# Designing a nanobody against a TIGR03067 domain-containing protein

Our target was a TIGR03067 domain-containing protein from Pseudomonadota: MQARIDEELRKFQGTWVQIRCEADGVENPPDEFGDQPLTTFSGNTYVVTLPDGRVVLEGHFTIDPSREPSAVDWTDTCGTDRNRTFPAIYAFNGDQLMFVAADEGRERPKVFRSGRGETLRVHRRISPADAAR

Our starting binder was this nanobody, numbered sequentially along its chain: QVQLVESGGGLVQAGDSLRLSCAASGRTSGIYRMGWFRQAPGKERERVASIFLNTDVIDYADSVKGRFTISRDNAKRTLYLQMNTLKPEDTAVYYCAAELRNYYTYWGQGTQVTVSS

Here is the predicted structure of the unmutated complex.
Amino acid sequence: MQARIDEELRKFQGTWVQIRCEADGVENPPDEFGDQPLTTFSGNTYVVTLPDGRVVLEGHFTIDPSREPSAVDWTDTCGTDRNRTFPAIYAFNGDQLMFVAADEGRERPKVFRSGRGETLRVHRRISPADAAR
Amino acid sequence: QVQLVESGGGLVQAGDSLRLSCAASGRTSGIYRMGWFRQAPGKERERVASIFLNTDVIDYADSVKGRFTISRDNAKRTLYLQMNTLKPEDTAVYYCAAELRNYYTYWGQGTQVTVSS
Repeated sequence: MQARIDEELRKFQGTWVQIRCEADGVENPPDEFGDQPLTTFSGNTYVVTLPDGRVVLEGHFTIDPSREPSAVDWTDTCGTDRNRTFPAIYAFNGDQLMFVAADEGRERPKVFRSGRGETLRVHRRISPADAAR
Repeated sequence: QVQLVESGGGLVQAGDSLRLSCAASGRTSGIYRMGWFRQAPGKERERVASIFLNTDVIDYADSVKGRFTISRDNAKRTLYLQMNTLKPEDTAVYYCAAELRNYYTYWGQGTQVTVSS
């Protein structure tokens, strides 16, 4: 189990940009705040940064690749909302990572579509050179 | 679902101050960023100020820097906008907004701020 988890974690590592989202069944809702943050995975931690490098979210995640779909839990580790966990599922497809996360306290999603209280995101891996631009 | 209720708007004269409040309730876990937007008649809605709840990173529109201050009270789940040295061009409906980490944005109903010269 741990060796399988470690192998799967290697697939997450690096920096990713969101290329598609769907929330409450609405595909690509407007980006009202106008930023395009980057997500970086390091080990079992995630950090979200603005293009100017400021950190806006930090957390850790745990995975269970033995589930169908594969499961991930997102937990914030800073701020006043720290220790809140969001159950999710994930899948890799080439250089893309898709996940559907439910709000805290909801059941883990079962399909790669967003229902009420759920969000689908698709991320694409970016190179270190592109992340620095 | 997140419910956002703004208060504190009104009619004031140029140079006056107002403090807007936004009470958040319901599905407040997972809120990633909150902010204030405004929309004047015939104009597009614009971001006035925002704050990331995890790290407290704050941004302001250039037109309000030094005059407006965003803050929050986590115990009351309330966001504030202190508006000082108000100008007629600040006249607008002000909306509280909350963004979940999925970039889905919930909106309040808005509160009118009118600044007469």

Every structure and outcome here is a computational prediction, and none comes from an assay.

## 1. G35R and Y104L

We began with two binder loops: G35 in CDR1 grazed target F33, and Y104 in CDR3 rested on target A23. Applied to the starting design, our first reference, G35R and Y104L were predicted to disfavor binding. The mutant had no reliable pose, and we could not apportion the blame.

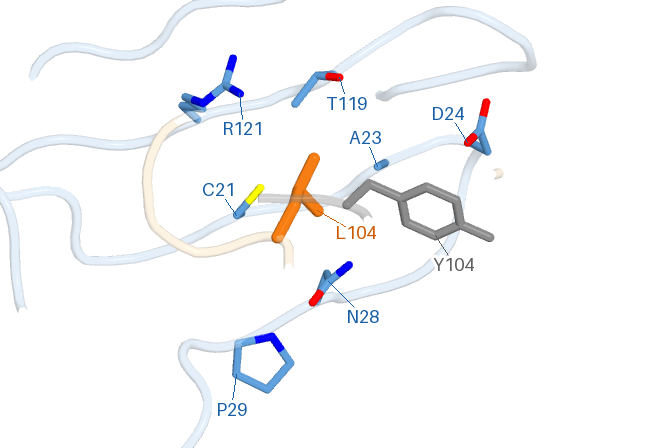
Y104L near target A23 and N28, with the old side chain gray, the new one orange and target residues blue. These views use one predicted model apiece and draw its polar contacts as dashes; a bond that most other predictions lack is treated as absent in the text.

## 2. R27K, L53G and Y104F

Binder R27 formed a salt bridge with target D103 and packed against G117, while binder L53 brushed target G79 and T80. Binder Y104 again lay on target A23. With all three substitutions, predicted recognition deteriorated. The lysine kept the bridge but lost G117, the glycine grazed only T80, and the phenylalanine shifted to target V26 and N28. Any of these could have mattered.

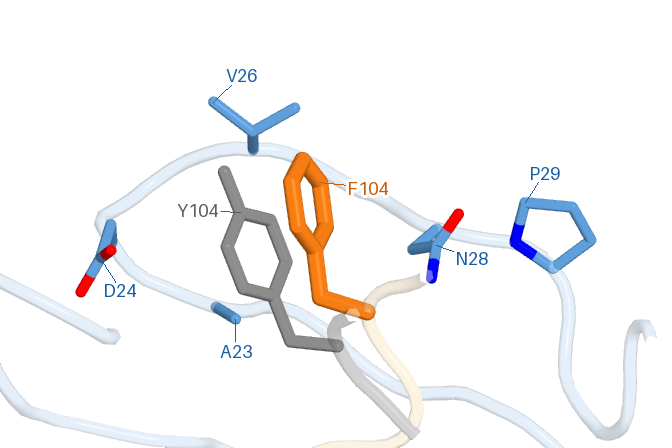
Y104F with target A23, V26 and N28.

## 3. L100I

Binder L100, in CDR3, had no consistent contact with the target. L100I was expected to leave binding about as it was. Isoleucine only skimmed target T119, so we had probably exchanged similar side chains at a peripheral site.

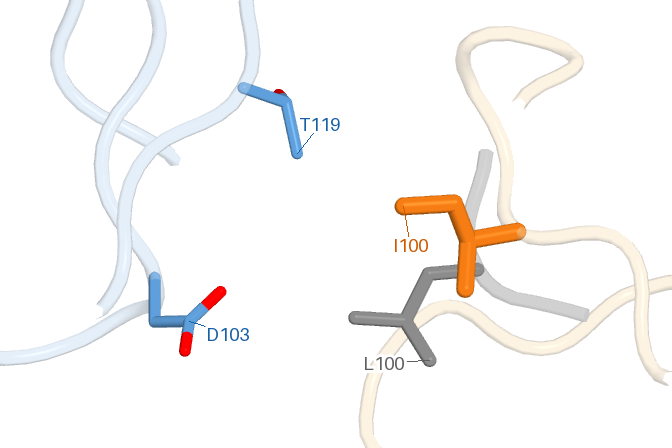
L100I with target D103 and T119.

## 4. R33G

Here the numbers coincide: binder R33, in CDR1, lay against target F33 and formed a salt bridge with target D35. When we put in R33G, predicted affinity fell sharply. No dependable pose emerged, plausibly because glycine supplies neither the packing surface nor the charge.

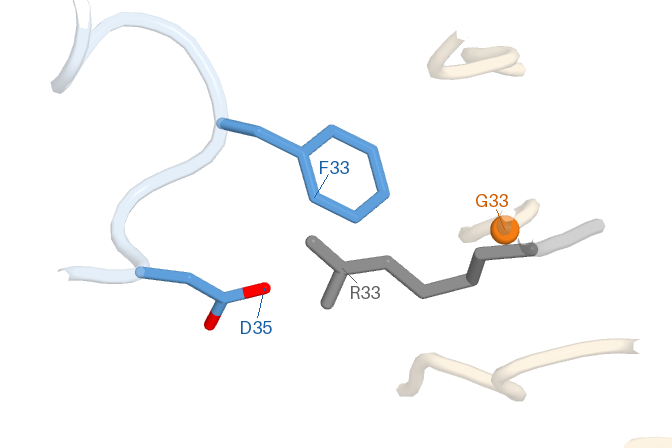
R33G with target F33 and D35.

## 5. T55E

Over in CDR2, binder T55 packed against target V56. Applied to the reference, T55E disfavored binding in the prediction. The mutant's placement was uncertain, but a carboxylate may be a poor neighbor for that hydrophobic valine.

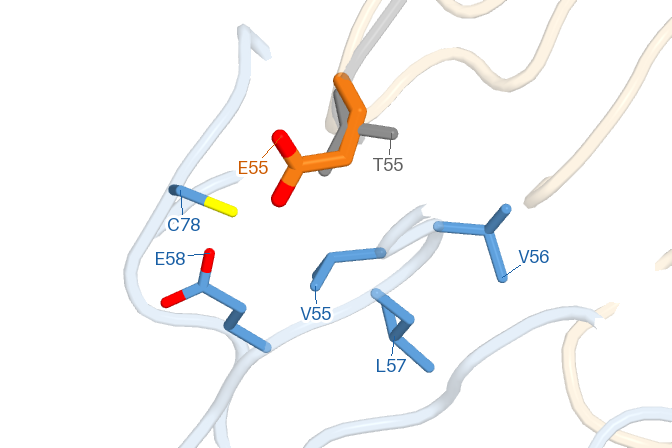
T55E laid onto the reference pose, with target V55, V56 and E58.

## 6. I58A

Binder I58, also in CDR2, made only glancing contact with target R54. With I58A, modelled recognition deteriorated, and the pose became unreliable. So faint a contact does not explain the loss; perhaps isoleucine supported the nanobody's own structure.

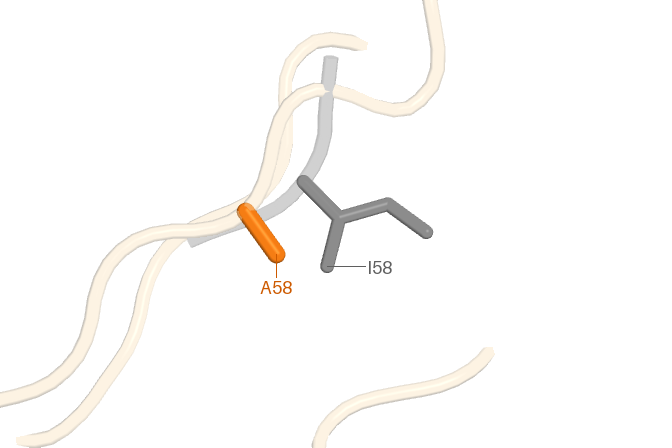
I58A, with no target residue near enough to draw.

## 7. S29Q

Back in CDR1, binder S29 just reached target R84. S29Q was expected to leave binding essentially unchanged. Glutamine packed on target E104 and hydrogen-bonded to its backbone, so a new contact need not bring a predicted gain.

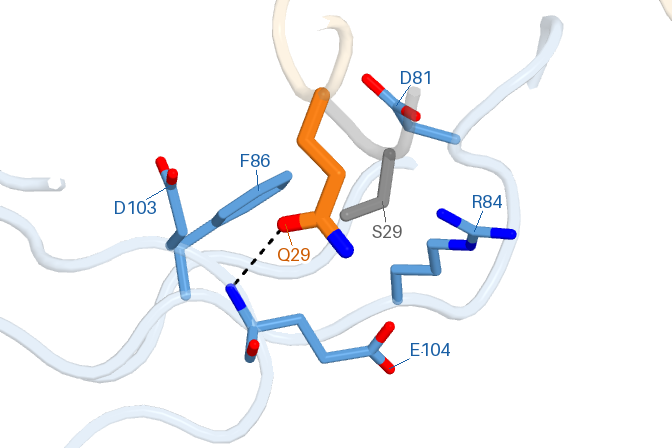
S29Q with target R84 and E104.

## 8. F52I

Binder F52, in CDR2, sat against the hydrophobic target residues L50 and V56. When we introduced F52I, computed affinity dropped steeply, and no trustworthy pose remained. Isoleucine is hydrophobic too, which suggests that the ring's size and flat shape mattered.

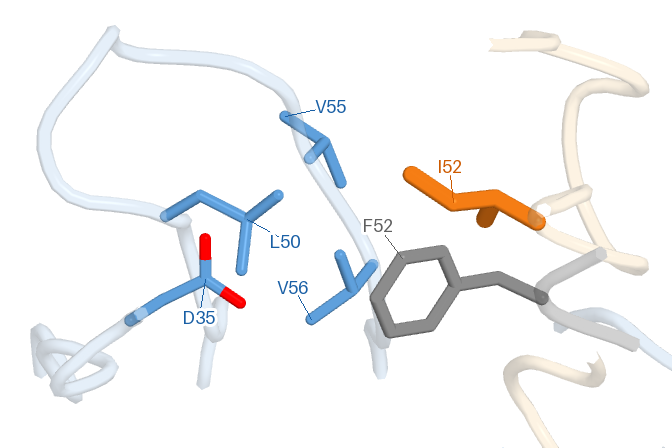
F52I with target D35, L50 and V56.

## 9. I31T

Binder I31, in CDR1, had no steady partner on the target. Applied to the reference, I31T was roughly binding-neutral in the model. Threonine grazed target D81, and the backbone of binder G30 gained a hydrogen bond to it, apparently to little effect.

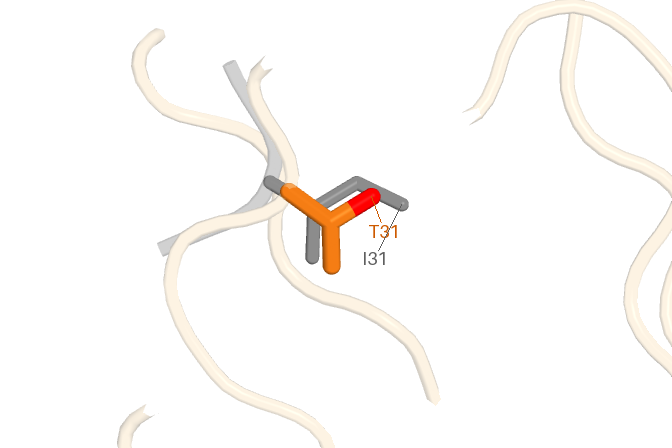
I31T, with no target residue within drawing range.

## 10. L53I and D59E

In CDR2, binder L53 brushed target G79 and T80, and binder D59 formed a salt bridge with target R54. With L53I and D59E, predicted recognition continued much as before. Isoleucine still grazed T80, and glutamate kept the bridge while approaching the like-charged target D35. Both substitutions preserved the original chemistry, which may be why little changed.

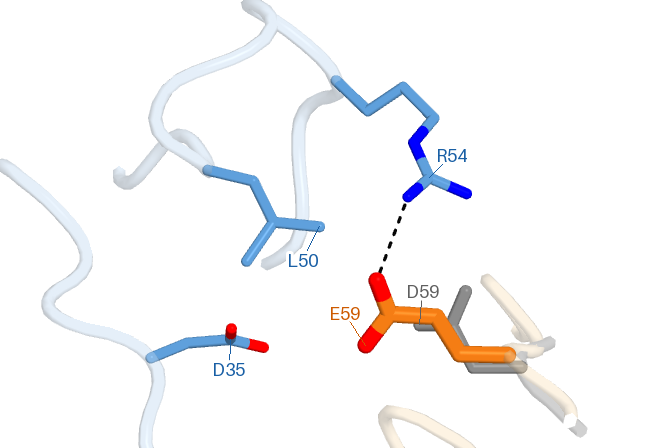
D59E with target D35, L50 and R54.

## 11. G35P

We returned to binder G35 and its faint contact with target F33. G35P was expected to weaken binding severely. The mutant could not be placed with confidence. Proline restricts the backbone, and since the arginine mutant also fared poorly, albeit with a second substitution, this site may have little room for a side chain.

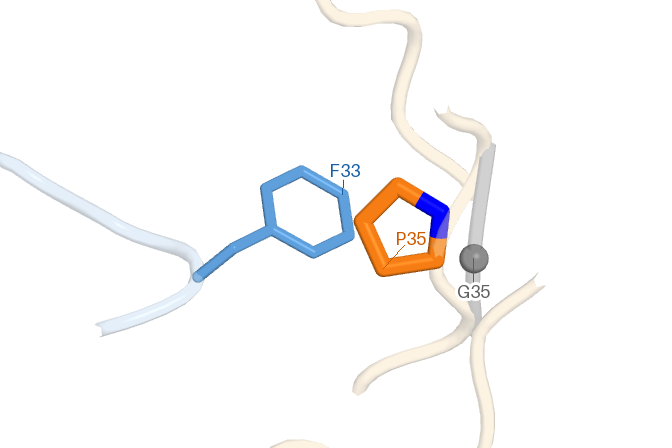
G35P superimposed on the reference pose, with target F33.

## 12. S29D and L53G

Binder S29 lay at the edge of target R84, and binder L53 at the edge of target G79 and T80. When we made S29D and L53G, predicted affinity fell, leaving no credible pose. Both mutants containing L53G had now lost ground, perhaps through a looser loop, but neither tested it alone.

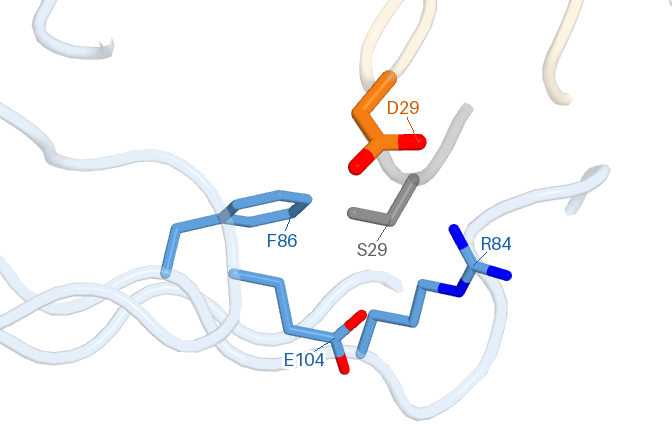
S29D with target R84, F86 and E104.

## 13. S29R

Next, binder S29, with its light touch on target R84, became arginine. Applied to the reference, S29R was predicted to be about binding-neutral. It formed a salt bridge with target E104 but approached the positive R84, so attraction and repulsion may have cancelled.

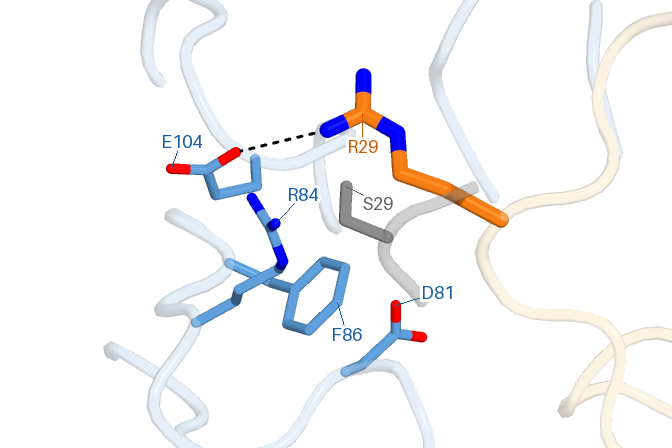
S29R with target D81, R84 and E104.

## 14. R27N and Y32F

Binder R27 contacted target D103 and G117, while binder Y32, also in CDR1, packed on target V56 and L57. With R27N and Y32F, predicted recognition improved, and this mutant became the reference. Asparagine replaced the salt bridge to D103 with a hydrogen bond and packing, and phenylalanine kept both hydrophobic partners. These contacts did not reveal which substitution helped.

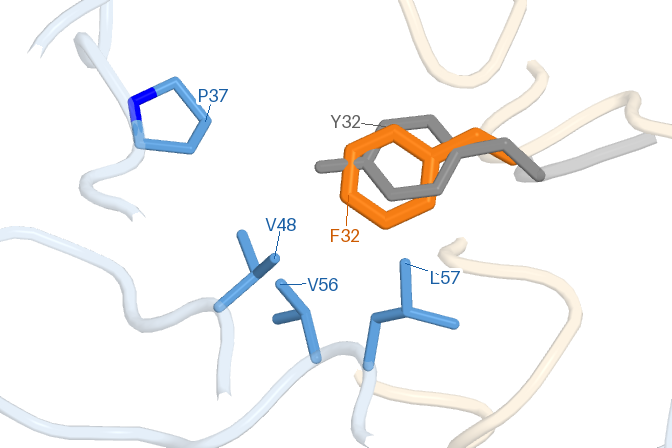
Y32F with target P37, V48, V56 and L57.

## 15. N54A

In the new reference, binder N54 in CDR2 rested on target G79. N54A was expected to improve binding, and we carried it forward. Alanine packed against target L57 and C78, and the backbone of binder G30 gained a hydrogen bond to target D81. A small nonpolar group probably suited this patch better than an amide.

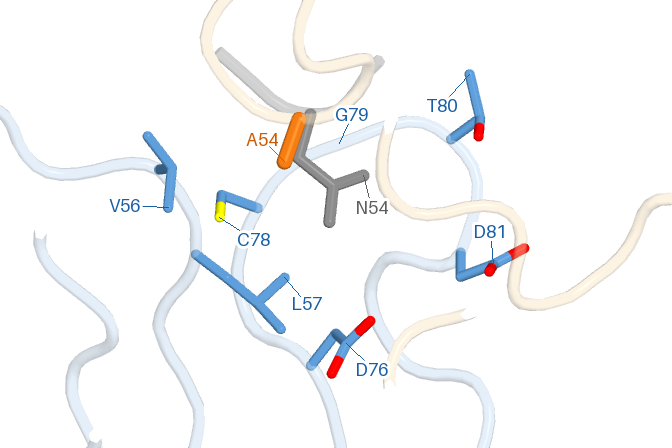
N54A with target L57, C78, G79 and D81.

## 16. F32Y, S50R and Y103G

Binder F32 now touched target P37, V48, V56 and L57. Binder S50 in CDR2 lay on target F33, and binder Y103 in CDR3 on target Q18 and P37. When we put in all three substitutions, predicted affinity rose, giving a new reference.

The tyrosine kept only L57, and the glycine merely skimmed target T119 and R121. The arginine retained F33 and added a salt bridge to target D35, though it approached the positive target R54. Elsewhere, binder I58 gained a backbone hydrogen bond to target R54, while binder N27 lost its bond to target D103. The new bridge was a plausible contributor, but no mutant isolated it.

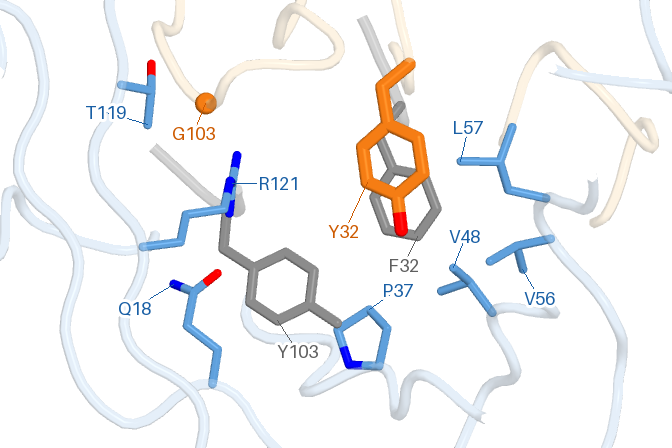
F32Y and Y103G with target Q18, P37, L57 and R121.

## 17. Y32R

The restored binder Y32 packed only on target L57. Applied to the reference, Y32R favored binding in the prediction, and we kept it. Arginine formed a salt bridge with target D76 despite the nearby target R121. Binder R101 also gained a bridge to target D81, while leaving L57. Reaching these acids apparently offered more than the tyrosine's packing had.

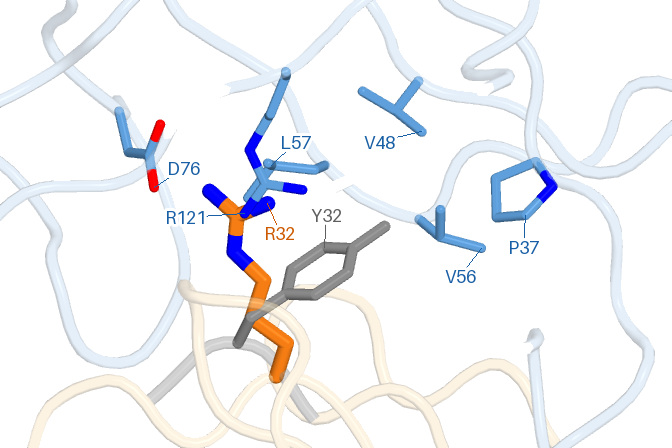
Y32R with target L57, D76 and R121.

## 18. R33F

Binder R33 now bridged to both target D31 and D35 while lying against target F33. With R33F, predicted recognition deteriorated dramatically, so the reference stood. The new ring still packed on the target's phenylalanine, but both bridges vanished, as did the one from binder R50 to target D35. Taken with R33G, this suggested that the position needed charge as well as bulk.

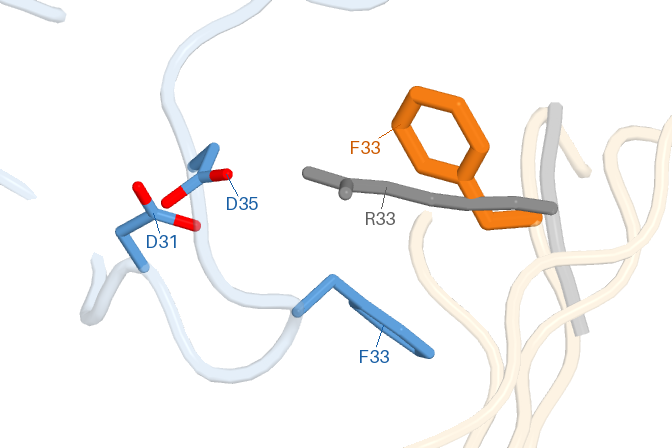
R33F with target D31, F33 and D35.

## What this target wants

Our best design was mutant 17, carrying R27N, Y32R, S50R, N54A and Y103G. It had a confidently modelled interface and was predicted to bind far better than the start.

Its sequence was: QVQLVESGGGLVQAGDSLRLSCAASGNTSGIRRMGWFRQAPGKERERVARIFLATDVIDYADSVKGRFTISRDNAKRTLYLQMNTLKPEDTAVYYCAAELRNGYTYWGQGTQVTVSS

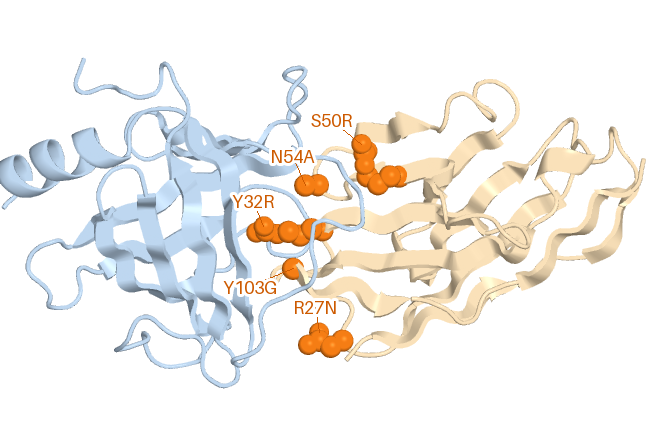
The final complex, with the target pale blue, the binder pale orange and side chains differing from the start as orange spheres.

The predictions favored arginines facing the target's acids. Binder R33 paired with target D31 and D35, and binder R32 with target D76. Binder R47 and R50 also reached target D35, and binder R101 reached target D76 and D81, although these three were never tested individually. In the opposite polarity, an acid at binder position 59 met target R54.

They also favored well-fitted packing: an aromatic ring at binder 52 against target L50 and V56, a small alanine at 54 against target C78, and an uncharged threonine at 55 beside target V56. Target F33 was surrounded by binder R33, F37, R50, A97 and E99.

They disfavored removing the arginine at binder 33 or the ring at 52, and placing proline at 35, glutamate at 55 or alanine at 58. Single substitutions at binder 29, 31 and 100 made little predicted difference, even when they added contacts.